# Mutations in a minibinder designed against lactoylglutathione lyase

The target was lactoylglutathione lyase from Lactobacillaceae.

Target sequence: MKARKLNIKTIPAQDTNRAYRFWRDVFDLPQVGAQSERRLAVDHEELSFVEGTPEKDFELLVRDHEAELEQHLKNNFVPIIKREERFGDKVALTVRDSEGNEVTIEGNRNK

Starting binder sequence: QSEEELKRLEIARSAFGHYISKARYYEARVAEVEEMLEAGEGEEEEVEEALAEAIQEVEESIRDYEYFGEVLAQ

Structure prediction before any mutation:
């Protein structure tokens, strides 16, 4: 998954290390520094994983097409809970992370 | 059963499968890195660090799928 922008960089979690590993592996977010530092970034800004209750307004913009996203999410055991078409041949797929956050992934619609 | 409970179980089922697959992936990585270390391939310090990281990933993956497995068993 080729993430290019995330609207909110503070991620609430019941288990912050578990959330870090999920976001690293499912959304393929680049690691900053050594793996033991547990730092991820997108669009030159680092994420923060903090104790908190799930939220649902996360928007992740990616370069991928819908078929690539669907296959990647299936391979990671992440069901798509909502699909919507958007302007400019975009598609939005909503999923849940390990903590219950709802993340809307906007990519490119396949023809 | 409430909508909240169904959502919690859906998350747990997904995460259980995800972290089992991660445990298997990192177990294979541990074996791969152990072979490199025994063969003297690569820089010793870097290979030892990669081994420690892979072992930690296995342990964390097991902890996480066990947690979600318990949720599913309730």
């Amino acid at each position: 998954m080729k993430a290019r922008k995330l609207n909110i960089k503070t991620i609430p979690a019941q288990d912050t290390n578990r959330a870090y590993r999920f976001w690293r592996d499912v959304f393929d977010l680049p690691q900053v520094g050594a793996q033991s530092e547990r730092r991820l970034a997108v669009d030159h800004e680092e994420l923060s994983f903090v104790e908190g209750t799930p939220e649902k307004d996360f928007e992740l913009l990616v370069r991928d097409h819908e078929a690539e996203l669907e296959q990647h999410l299936k391979n990671n055991f992440v069901p798509i809970i909502k699909r919507e078409e958007r302007f400019g041949d975009k598609v939005a797929l909503t999923v849940r992370d390990s903590e219950g956050n709802e993340v809307t992934i906007e990519g490119n619609r396949n023809k | 059963q409430s909508e909240e409970e169904l959502k919690r179980l859906e998350i747990a089922r997904s995460a259980f499968g995800h972290y089992i697959s991660k445990a298997r992936y990192y177990e294979a990585r541990v074996a791969e890195v152990e072979e490199m270390l025994e063969a003297g391939e690569g820089e010793e310090e870097e290979v030892e660090e990669a081994l420690a990281e892979a072992i930690q990933e296995v342990e964390e993956s097991i902890r996480d799928y066990e947690y979600f497995g318990e949720v599913l068993a309730q």

All structures and binding outcomes described here were computed rather than measured.

## Lysine 22 to arginine, glutamate 57 to leucine and glutamate 60 to glutamine

Against the parent, initially the starting binder, this mutant was at a large predicted disadvantage. It could not be placed reliably on the target. In the parent, Lys22 on helix 1 rested against target Asp25. On helix 2, Glu57 formed salt bridges with target Arg21 and Arg24, and Glu60 with target Arg21 and Arg38. Removing both charges may have left these arginines poorly matched.

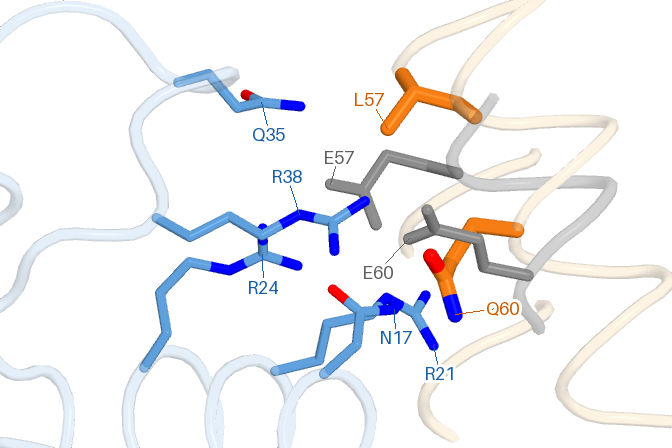
Glutamate 60 to glutamine and glutamate 57 to leucine are overlaid on the parent pose, with old side chains gray, new ones orange, and target Asn17, Arg21, Arg24, Gln35 and Arg38 blue. Throughout, dashed lines are the polar contacts of just the one model drawn; the discussion ignores those that don't recur across predictions.

## Lysine 7 to histidine, glutamate 60 to arginine and phenylalanine 68 to methionine

The model suggested that these mutations greatly hindered recognition of the target. No dependable complex emerged. Binder Lys7 had lain against target Arg96, and Phe68 against target Arg18. Arginine at binder position 60 would have brought positive charge toward target Arg21 and Arg38, a plausible source of repulsion.

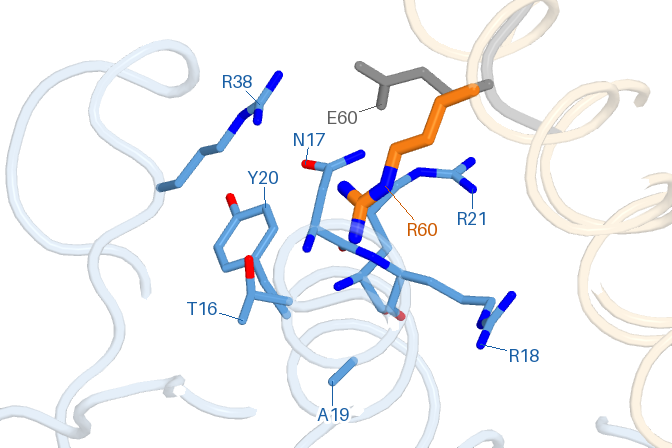
Glutamate 60 to arginine is overlaid on the parent pose near target Asn17, Arg18, Arg21 and Arg38.

## Glutamate 60 to aspartate, serine 61 to glutamine and aspartate 64 to glutamate

This mutant was flagged as probably far looser in binding than the parent. Its position on the target was uncertain. All three original helix 2 residues had engaged target Arg21, Ser61 by a hydrogen bond and the acids by salt bridges. Charge was conserved, so altered side-chain reach may have mattered.

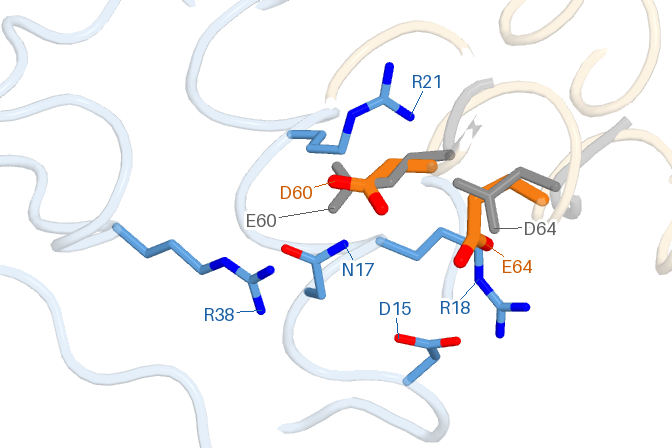
Glutamate 60 to aspartate and aspartate 64 to glutamate are overlaid on the parent pose beside target Asp15, Arg18, Arg21 and Arg38.

## Isoleucine 11 to leucine, glutamate 60 to proline and aspartate 64 to asparagine

The predicted effect on target binding was a severe impairment. No credible binding arrangement was found. Binder Ile11, on helix 1, had fitted against target Arg96 and Ser98. Proline lacks the backbone hydrogen that a helix needs and may have distorted helix 2, while Asn64 could not retain the salt bridge to target Arg21.

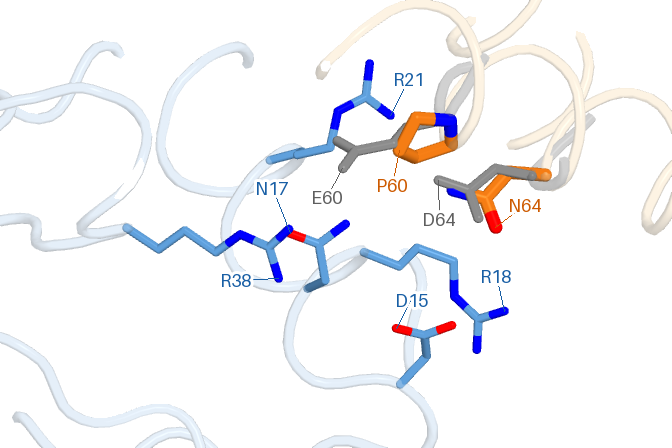
Glutamate 60 to proline and aspartate 64 to asparagine are overlaid on the parent pose near target Arg18, Arg21 and Arg38.

## Isoleucine 11 to arginine, glutamate 53 to aspartate and aspartate 64 to asparagine

The computed binding outcome, relative to the parent, was a large loss. The model could not settle on a complex. Binder Glu53, on helix 2, had touched target Gln35. Likelier liabilities than shortening it were a positive side chain beside target Arg96 and, again, the neutralization of binder Asp64.

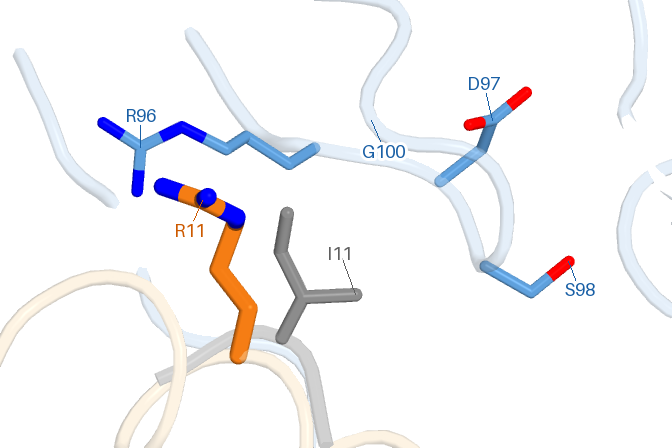
Isoleucine 11 to arginine is overlaid on the parent pose beside target Arg96, Asp97, Ser98 and Gly100.

## Histidine 18 to leucine, lysine 22 to arginine and serine 61 to tyrosine

The predicted binding advantage lay with the parent. Binder Leu18 gave up the histidine's hydrogen bond to the backbone of target Asn76 but reached target Phe22, Val26 and Phe77. Binder Arg22 gained hydrogen bonds to target Asp25 and Asn76, and Tyr61 switched its bond from target Arg21 to Asp25. However, binder Ser14 and Tyr19 lost their bonds to the backbone of target Phe77 and Arg18, respectively, suggesting that helix 1 had shifted.

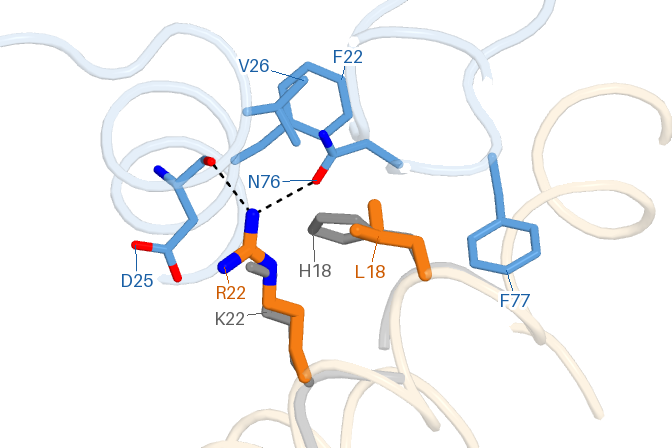
Histidine 18 to leucine and lysine 22 to arginine are shown with target Phe22, Asp25, Val26, Asn76 and Phe77.

## Tyrosine 26 to leucine, glutamate 57 to leucine and tyrosine 67 to isoleucine

The model indicated much poorer recognition of the target. The bound structure was unreliable. Binder Tyr26 had only grazed target Arg21, Arg24 and Asp25, while Tyr67 had leaned on target Arg18. The aliphatic replacements could supply neither the salt bridges of Glu57 nor a ring against that arginine, which may explain the decline.

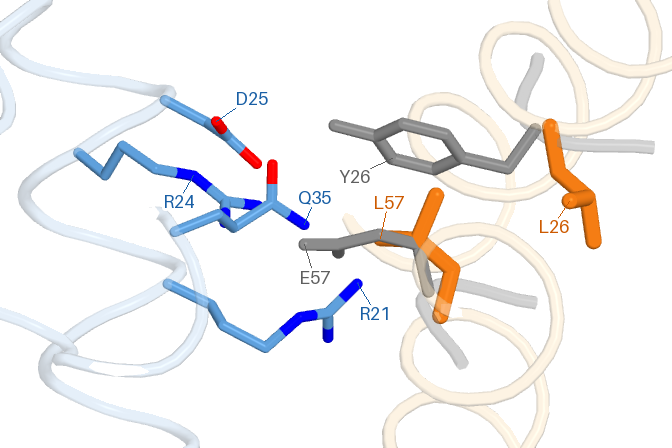
Glutamate 57 to leucine and tyrosine 26 to leucine are overlaid on the parent pose with target Arg21, Arg24, Asp25 and Gln35.

## Glutamate 57 to valine, glutamate 60 to histidine and tyrosine 67 to arginine

This combination was marked as likely to bind much more loosely than the parent. It yielded no trustworthy placement. Helix 2 lost acids that had paired with target Arg21, Arg24 and Arg38, and gained a positive charge beside target Arg18. Both changes probably suited this basic surface poorly.

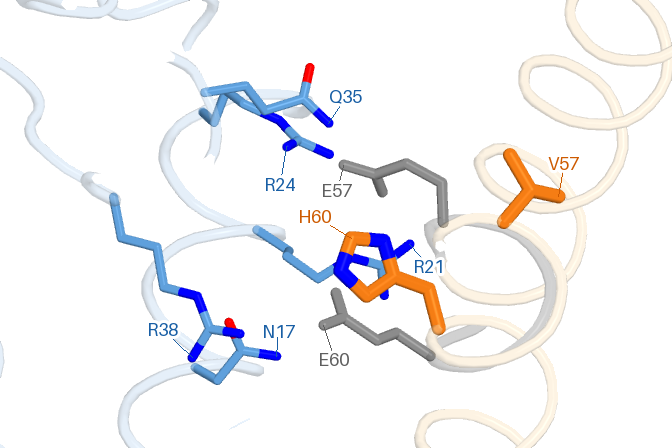
Glutamate 60 to histidine and glutamate 57 to valine are overlaid on the parent pose among target Arg21, Arg24, Gln35 and Arg38.

## Glycine 17 to alanine and serine 61 to aspartate

Target binding was probably impaired, according to the prediction. Binder Ala17, on helix 1, met target Phe77 more fully than glycine had, and Asp61 replaced a hydrogen bond to target Arg21 with a salt bridge. Binder Glu57, however, lost its links to target Arg21 and Gln35 and approached the like-charged target Asp25. The new acid may have competed with an existing one.

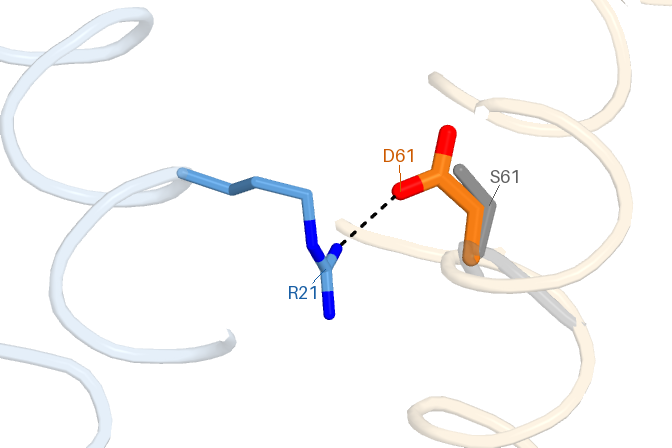
Serine 61 to aspartate is shown with target Arg21.

## Isoleucine 11 to methionine and tyrosine 26 to methionine

With the parent as reference, the modelled outcome was a heavy loss of binding. No firm pose was obtained. Flexible methionine may have reproduced the fit of binder Ile11 against target Arg96 and Ser98 poorly, although loss of the peripheral tyrosine could also have contributed.

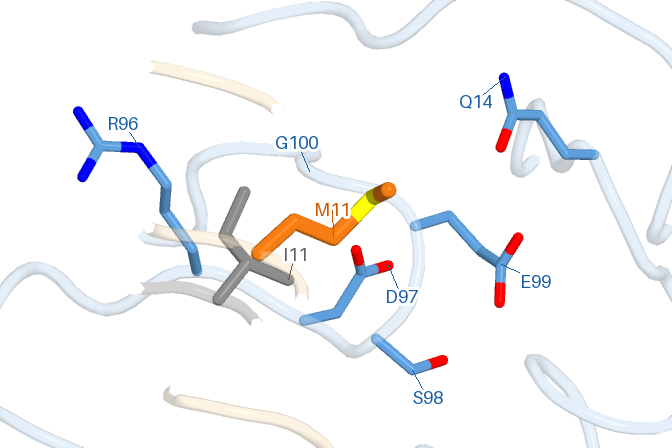
Isoleucine 11 to methionine is shown near target Gln14, Arg96, Asp97 and Ser98.

## Glycine 17 to lysine and glutamate 53 to aspartate

In predicted binding, the advantage went to the mutant, which became the new parent. Binder Lys17 lay against target Phe77, which glycine had scarcely reached, and Asp53 retained the contact with target Gln35. Lysine offers a long hydrocarbon stem to an aromatic ring and favors a helix more than glycine does. Alanine had reached the same ring in a poorer mutant, so that contact alone did not establish the cause.

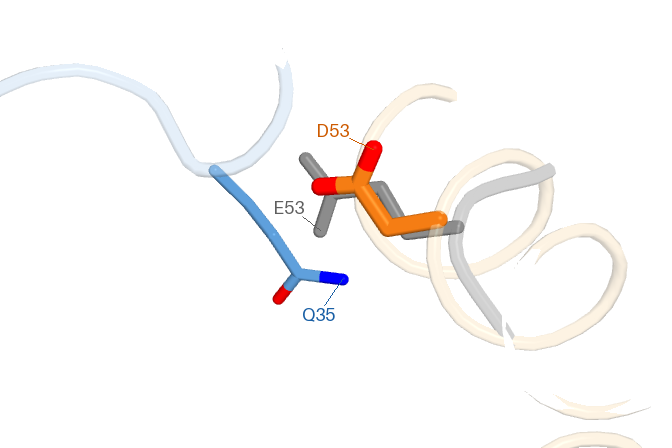
Glutamate 53 to aspartate is shown with target Gln35.

## Serine 14 to asparagine and phenylalanine 68 to lysine

The model suggested that this pair strongly hindered target recognition. The complex was poorly defined. In the parent, Ser14 sat against target Pro79, and Phe68 against target Arg18 and Ser98. Asparagine may have been too bulky, and lysine would have exchanged a ring for a positive charge next to an arginine.

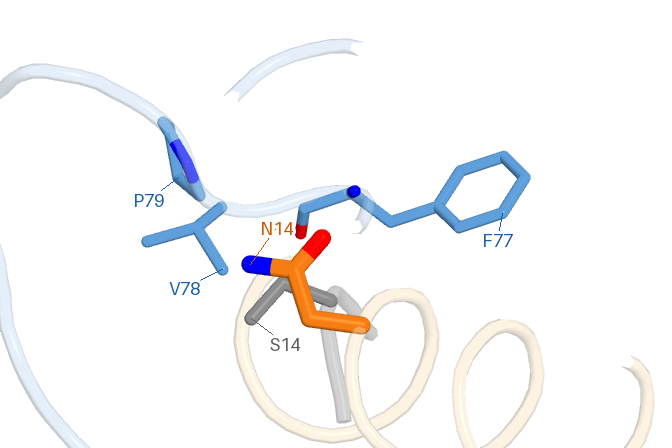
Serine 14 to asparagine is overlaid on the parent pose beside target Phe77, Val78 and Pro79.

## Lysine 7 to isoleucine, alanine 15 to serine and histidine 18 to phenylalanine

This mutant was flagged as probably binding more tightly and replaced the parent. Binder Ile7 kept the contact with target Arg96 while removing a positive charge near that residue and target Lys56. Binder Ser15 only brushed target Ser98. Binder Phe18 traded the hydrogen bond to target Asn76 for packing against target Phe22, Val26 and Asn76. Reduced repulsion and better nonpolar contact were both plausible causes, though leucine had reached this patch earlier without an overall gain.

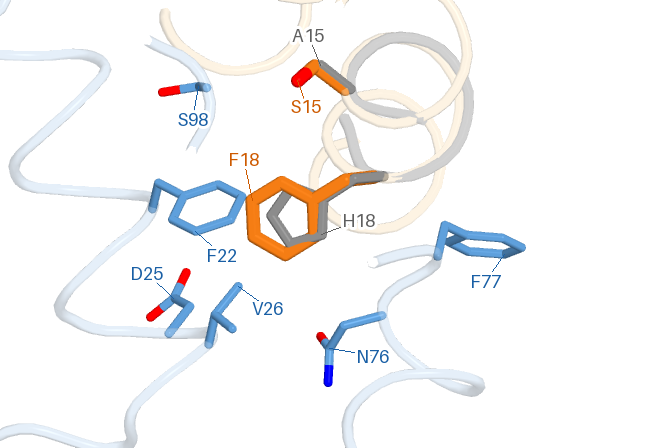
Histidine 18 to phenylalanine and alanine 15 to serine are shown with target Phe22, Val26, Asn76, Phe77 and Ser98.

## Lysine 17 to arginine and arginine 63 to serine

The predicted effect on binding was negligible, and the parent was retained. Binder Arg17 covered target Phe77 as lysine had. Binder Ser63, on helix 2, gave up a salt bridge to target Asp15, which therefore appeared dispensable unless the other mutation compensated.

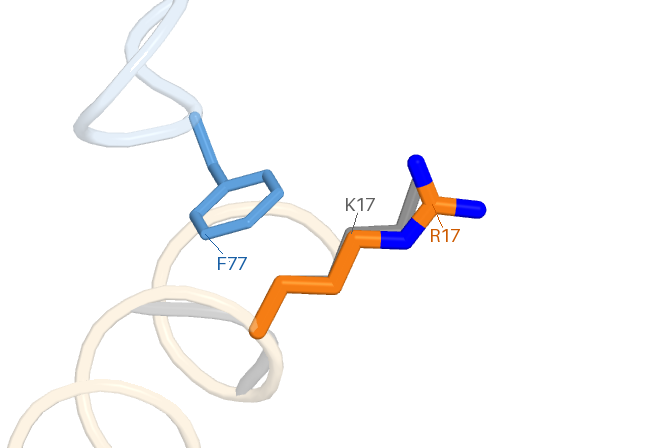
Lysine 17 to arginine is shown against target Phe77.

## Tyrosine 19 to phenylalanine, lysine 22 to serine and tyrosine 25 to lysine

The computed binding outcome was about level with the parent, which was kept. Binder Phe19 still lay against target Arg18 and Arg21 but lacked the hydroxyl that had bonded to the Arg18 backbone. Binder Ser22 left target Asp25 and hydrogen-bonded to target Arg21. Meanwhile, target Asp25 gained a salt bridge from binder Lys25 and a hydrogen bond from binder Tyr26. The gains and losses may have cancelled.

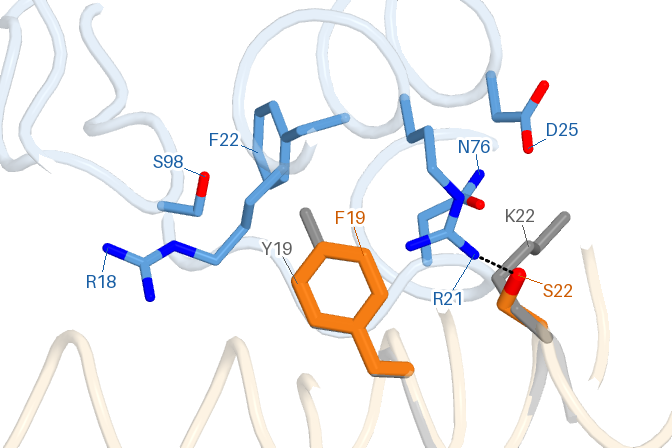
Tyrosine 19 to phenylalanine and lysine 22 to serine are shown with target Arg18, Arg21, Phe22 and Asp25.

## Isoleucine 11 to leucine and phenylalanine 18 to alanine

The parent held a large predicted advantage over this mutant. Binder Leu11 only skimmed target Arg96 to Gly100, and Ala18 touched target Phe77 instead of Phe22, Val26 and Asn76. Binder Tyr19 lost target Arg18, and Phe68 lost target Ser98. A new salt bridge from binder Lys22 to target Asp25 apparently could not offset the poorer packing.

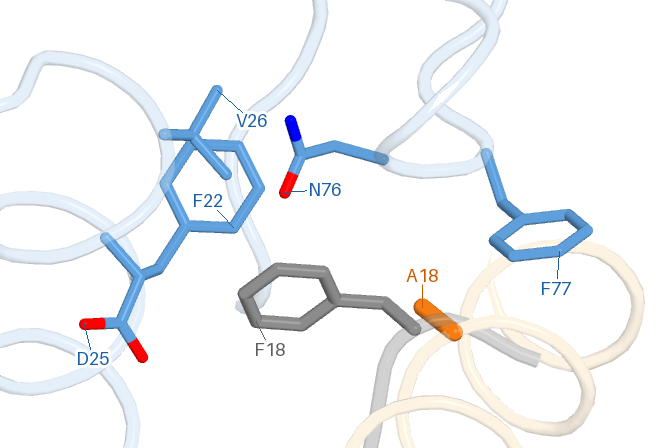
Phenylalanine 18 to alanine is shown with target Phe22, Val26, Asn76 and Phe77.

## Lysine 17 to valine, phenylalanine 18 to asparagine and serine 61 to glutamate

The model pointed to sharply reduced recognition of the target. It gave no convincing complex. Valine shortened the side chain facing target Phe77, and polar asparagine was probably a poor partner for target Phe22 and Val26. Binder Glu61 may also have disturbed the acids around target Arg21, as aspartate seemed to.

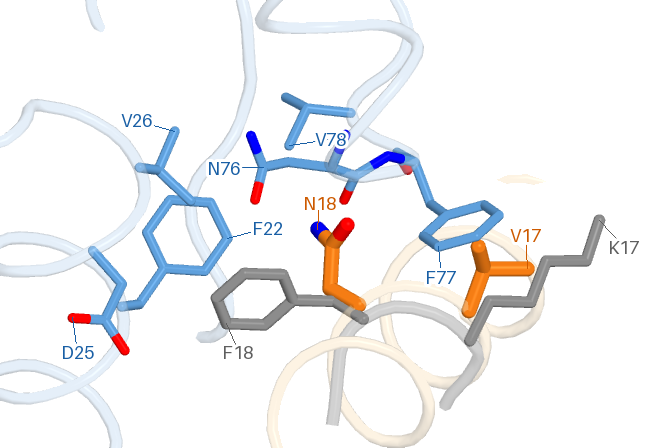
Phenylalanine 18 to asparagine and lysine 17 to valine are overlaid on the parent pose near target Phe22, Val26, Asn76 and Phe77.

## Glutamine 56 to glutamate, glutamate 57 to aspartate and glutamate 60 to glycine

This mutant was predicted to bind more tightly and became the parent. Binder Glu56 turned a marginal contact with target Gln35 into a hydrogen bond and added a salt bridge to target Arg38. Binder Asp57 kept target Arg24 and Gln35 but released Arg21, while Gly60 gave up its bonds to target Asn17 and Arg21. Binder Ser61 also lost its bond to target Arg21, whereas Tyr19 gained one to target Ser98, and Tyr26 to target Asp25.

Binder Glu60 was thus replaceable in this setting. The mutations may have worked together, moving negative charge along helix 2 and making room for a closer fit.

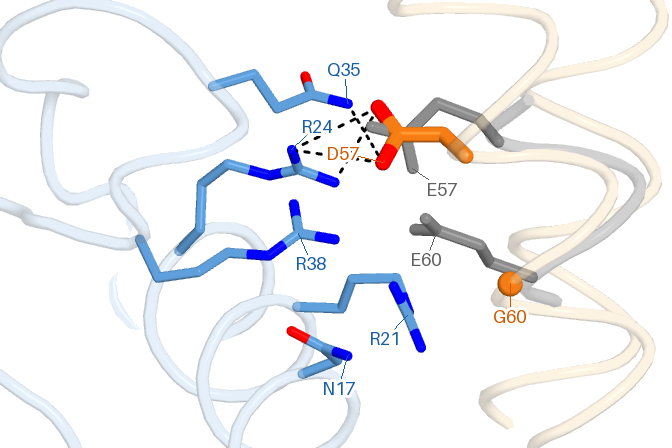
Glutamate 57 to aspartate and glutamate 60 to glycine are shown with target Asn17, Arg21, Arg24, Gln35 and Arg38.

## Isoleucine 7 to glutamine, serine 14 to isoleucine and phenylalanine 68 to asparagine

The predicted effect on target binding was a major impairment. Binder Gln7 no longer held target Arg96, Asn68 lost target Arg18 and Ser98, and Ile14 met target Phe77 instead of Pro79. Polar replacements had removed nonpolar packing from both helices, the likely reason for the loss.

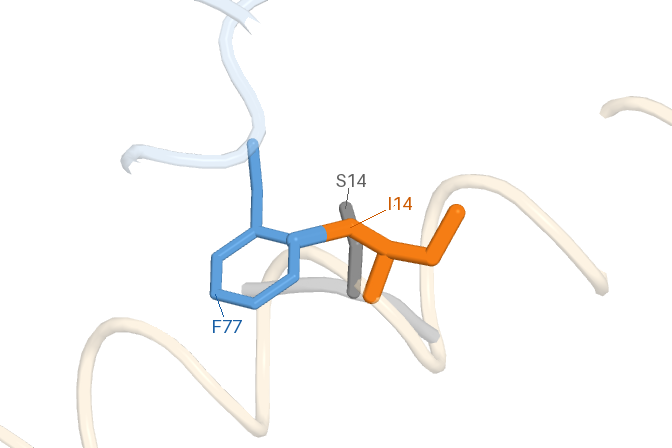
Serine 14 to isoleucine is shown beside target Phe77, with the parent overlaid on the mutant pose.

## The resulting design

The best design carried Ile7, Ser15, Lys17, Phe18, Asp53, Glu56, Asp57 and Gly60. It was predicted to bind far better than the starting binder, with a confidently modelled interface.

Final binder sequence: QSEEELIRLEIARSSFKFYISKARYYEARVAEVEEMLEAGEGEEEEVEEALADAIEDVEGSIRDYEYFGEVLAQ

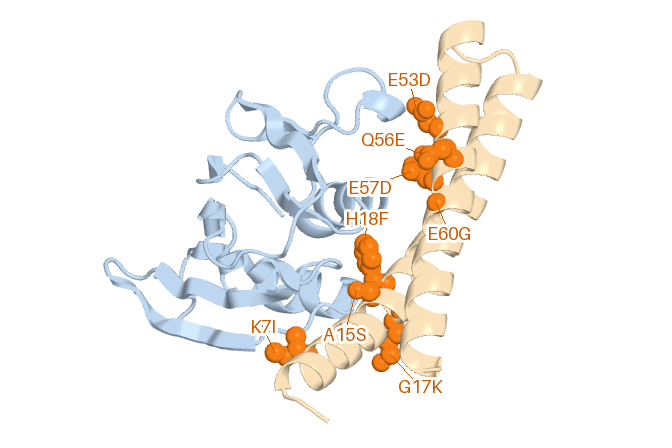
The whole final complex is shown with the target pale blue, the binder pale orange, and side chains that differ from the start as orange spheres.

## What the predictions favored

No mutation was tested alone, so these preferences were inferred from combinations.

On binder helix 1, the predictions favored close, largely nonpolar packing. Ile7 and Ile11 lay against target Arg96, which also formed a salt bridge with binder Glu10. A small Ser14 suited target Pro79, a long lysine or arginine at position 17 suited target Phe77, and Phe18 covered target Phe22 and Val26. Aromatic rings at binder positions 19, 67 and 68 lay against target Arg18.

On binder helix 2, the predictions favored well-placed acids: Glu56 for target Arg38, Asp57 for target Arg24 and Asp64 for target Arg21, with Asp53, Glu56 and Asp57 also engaging target Gln35. Position 60 accepted glycine when positions 56 and 57 changed with it.

Changes to avoid, because they appeared only in mutants with poorer predicted binding, included replacing binder Ile11, Ser14, Ser61, Asp64, Tyr67 or Phe68. The same applied to alanine or asparagine at position 18, a nonpolar residue at 57, and arginine or proline at 60. Additional salt bridges did not bring a predicted gain when existing contacts were lost with them.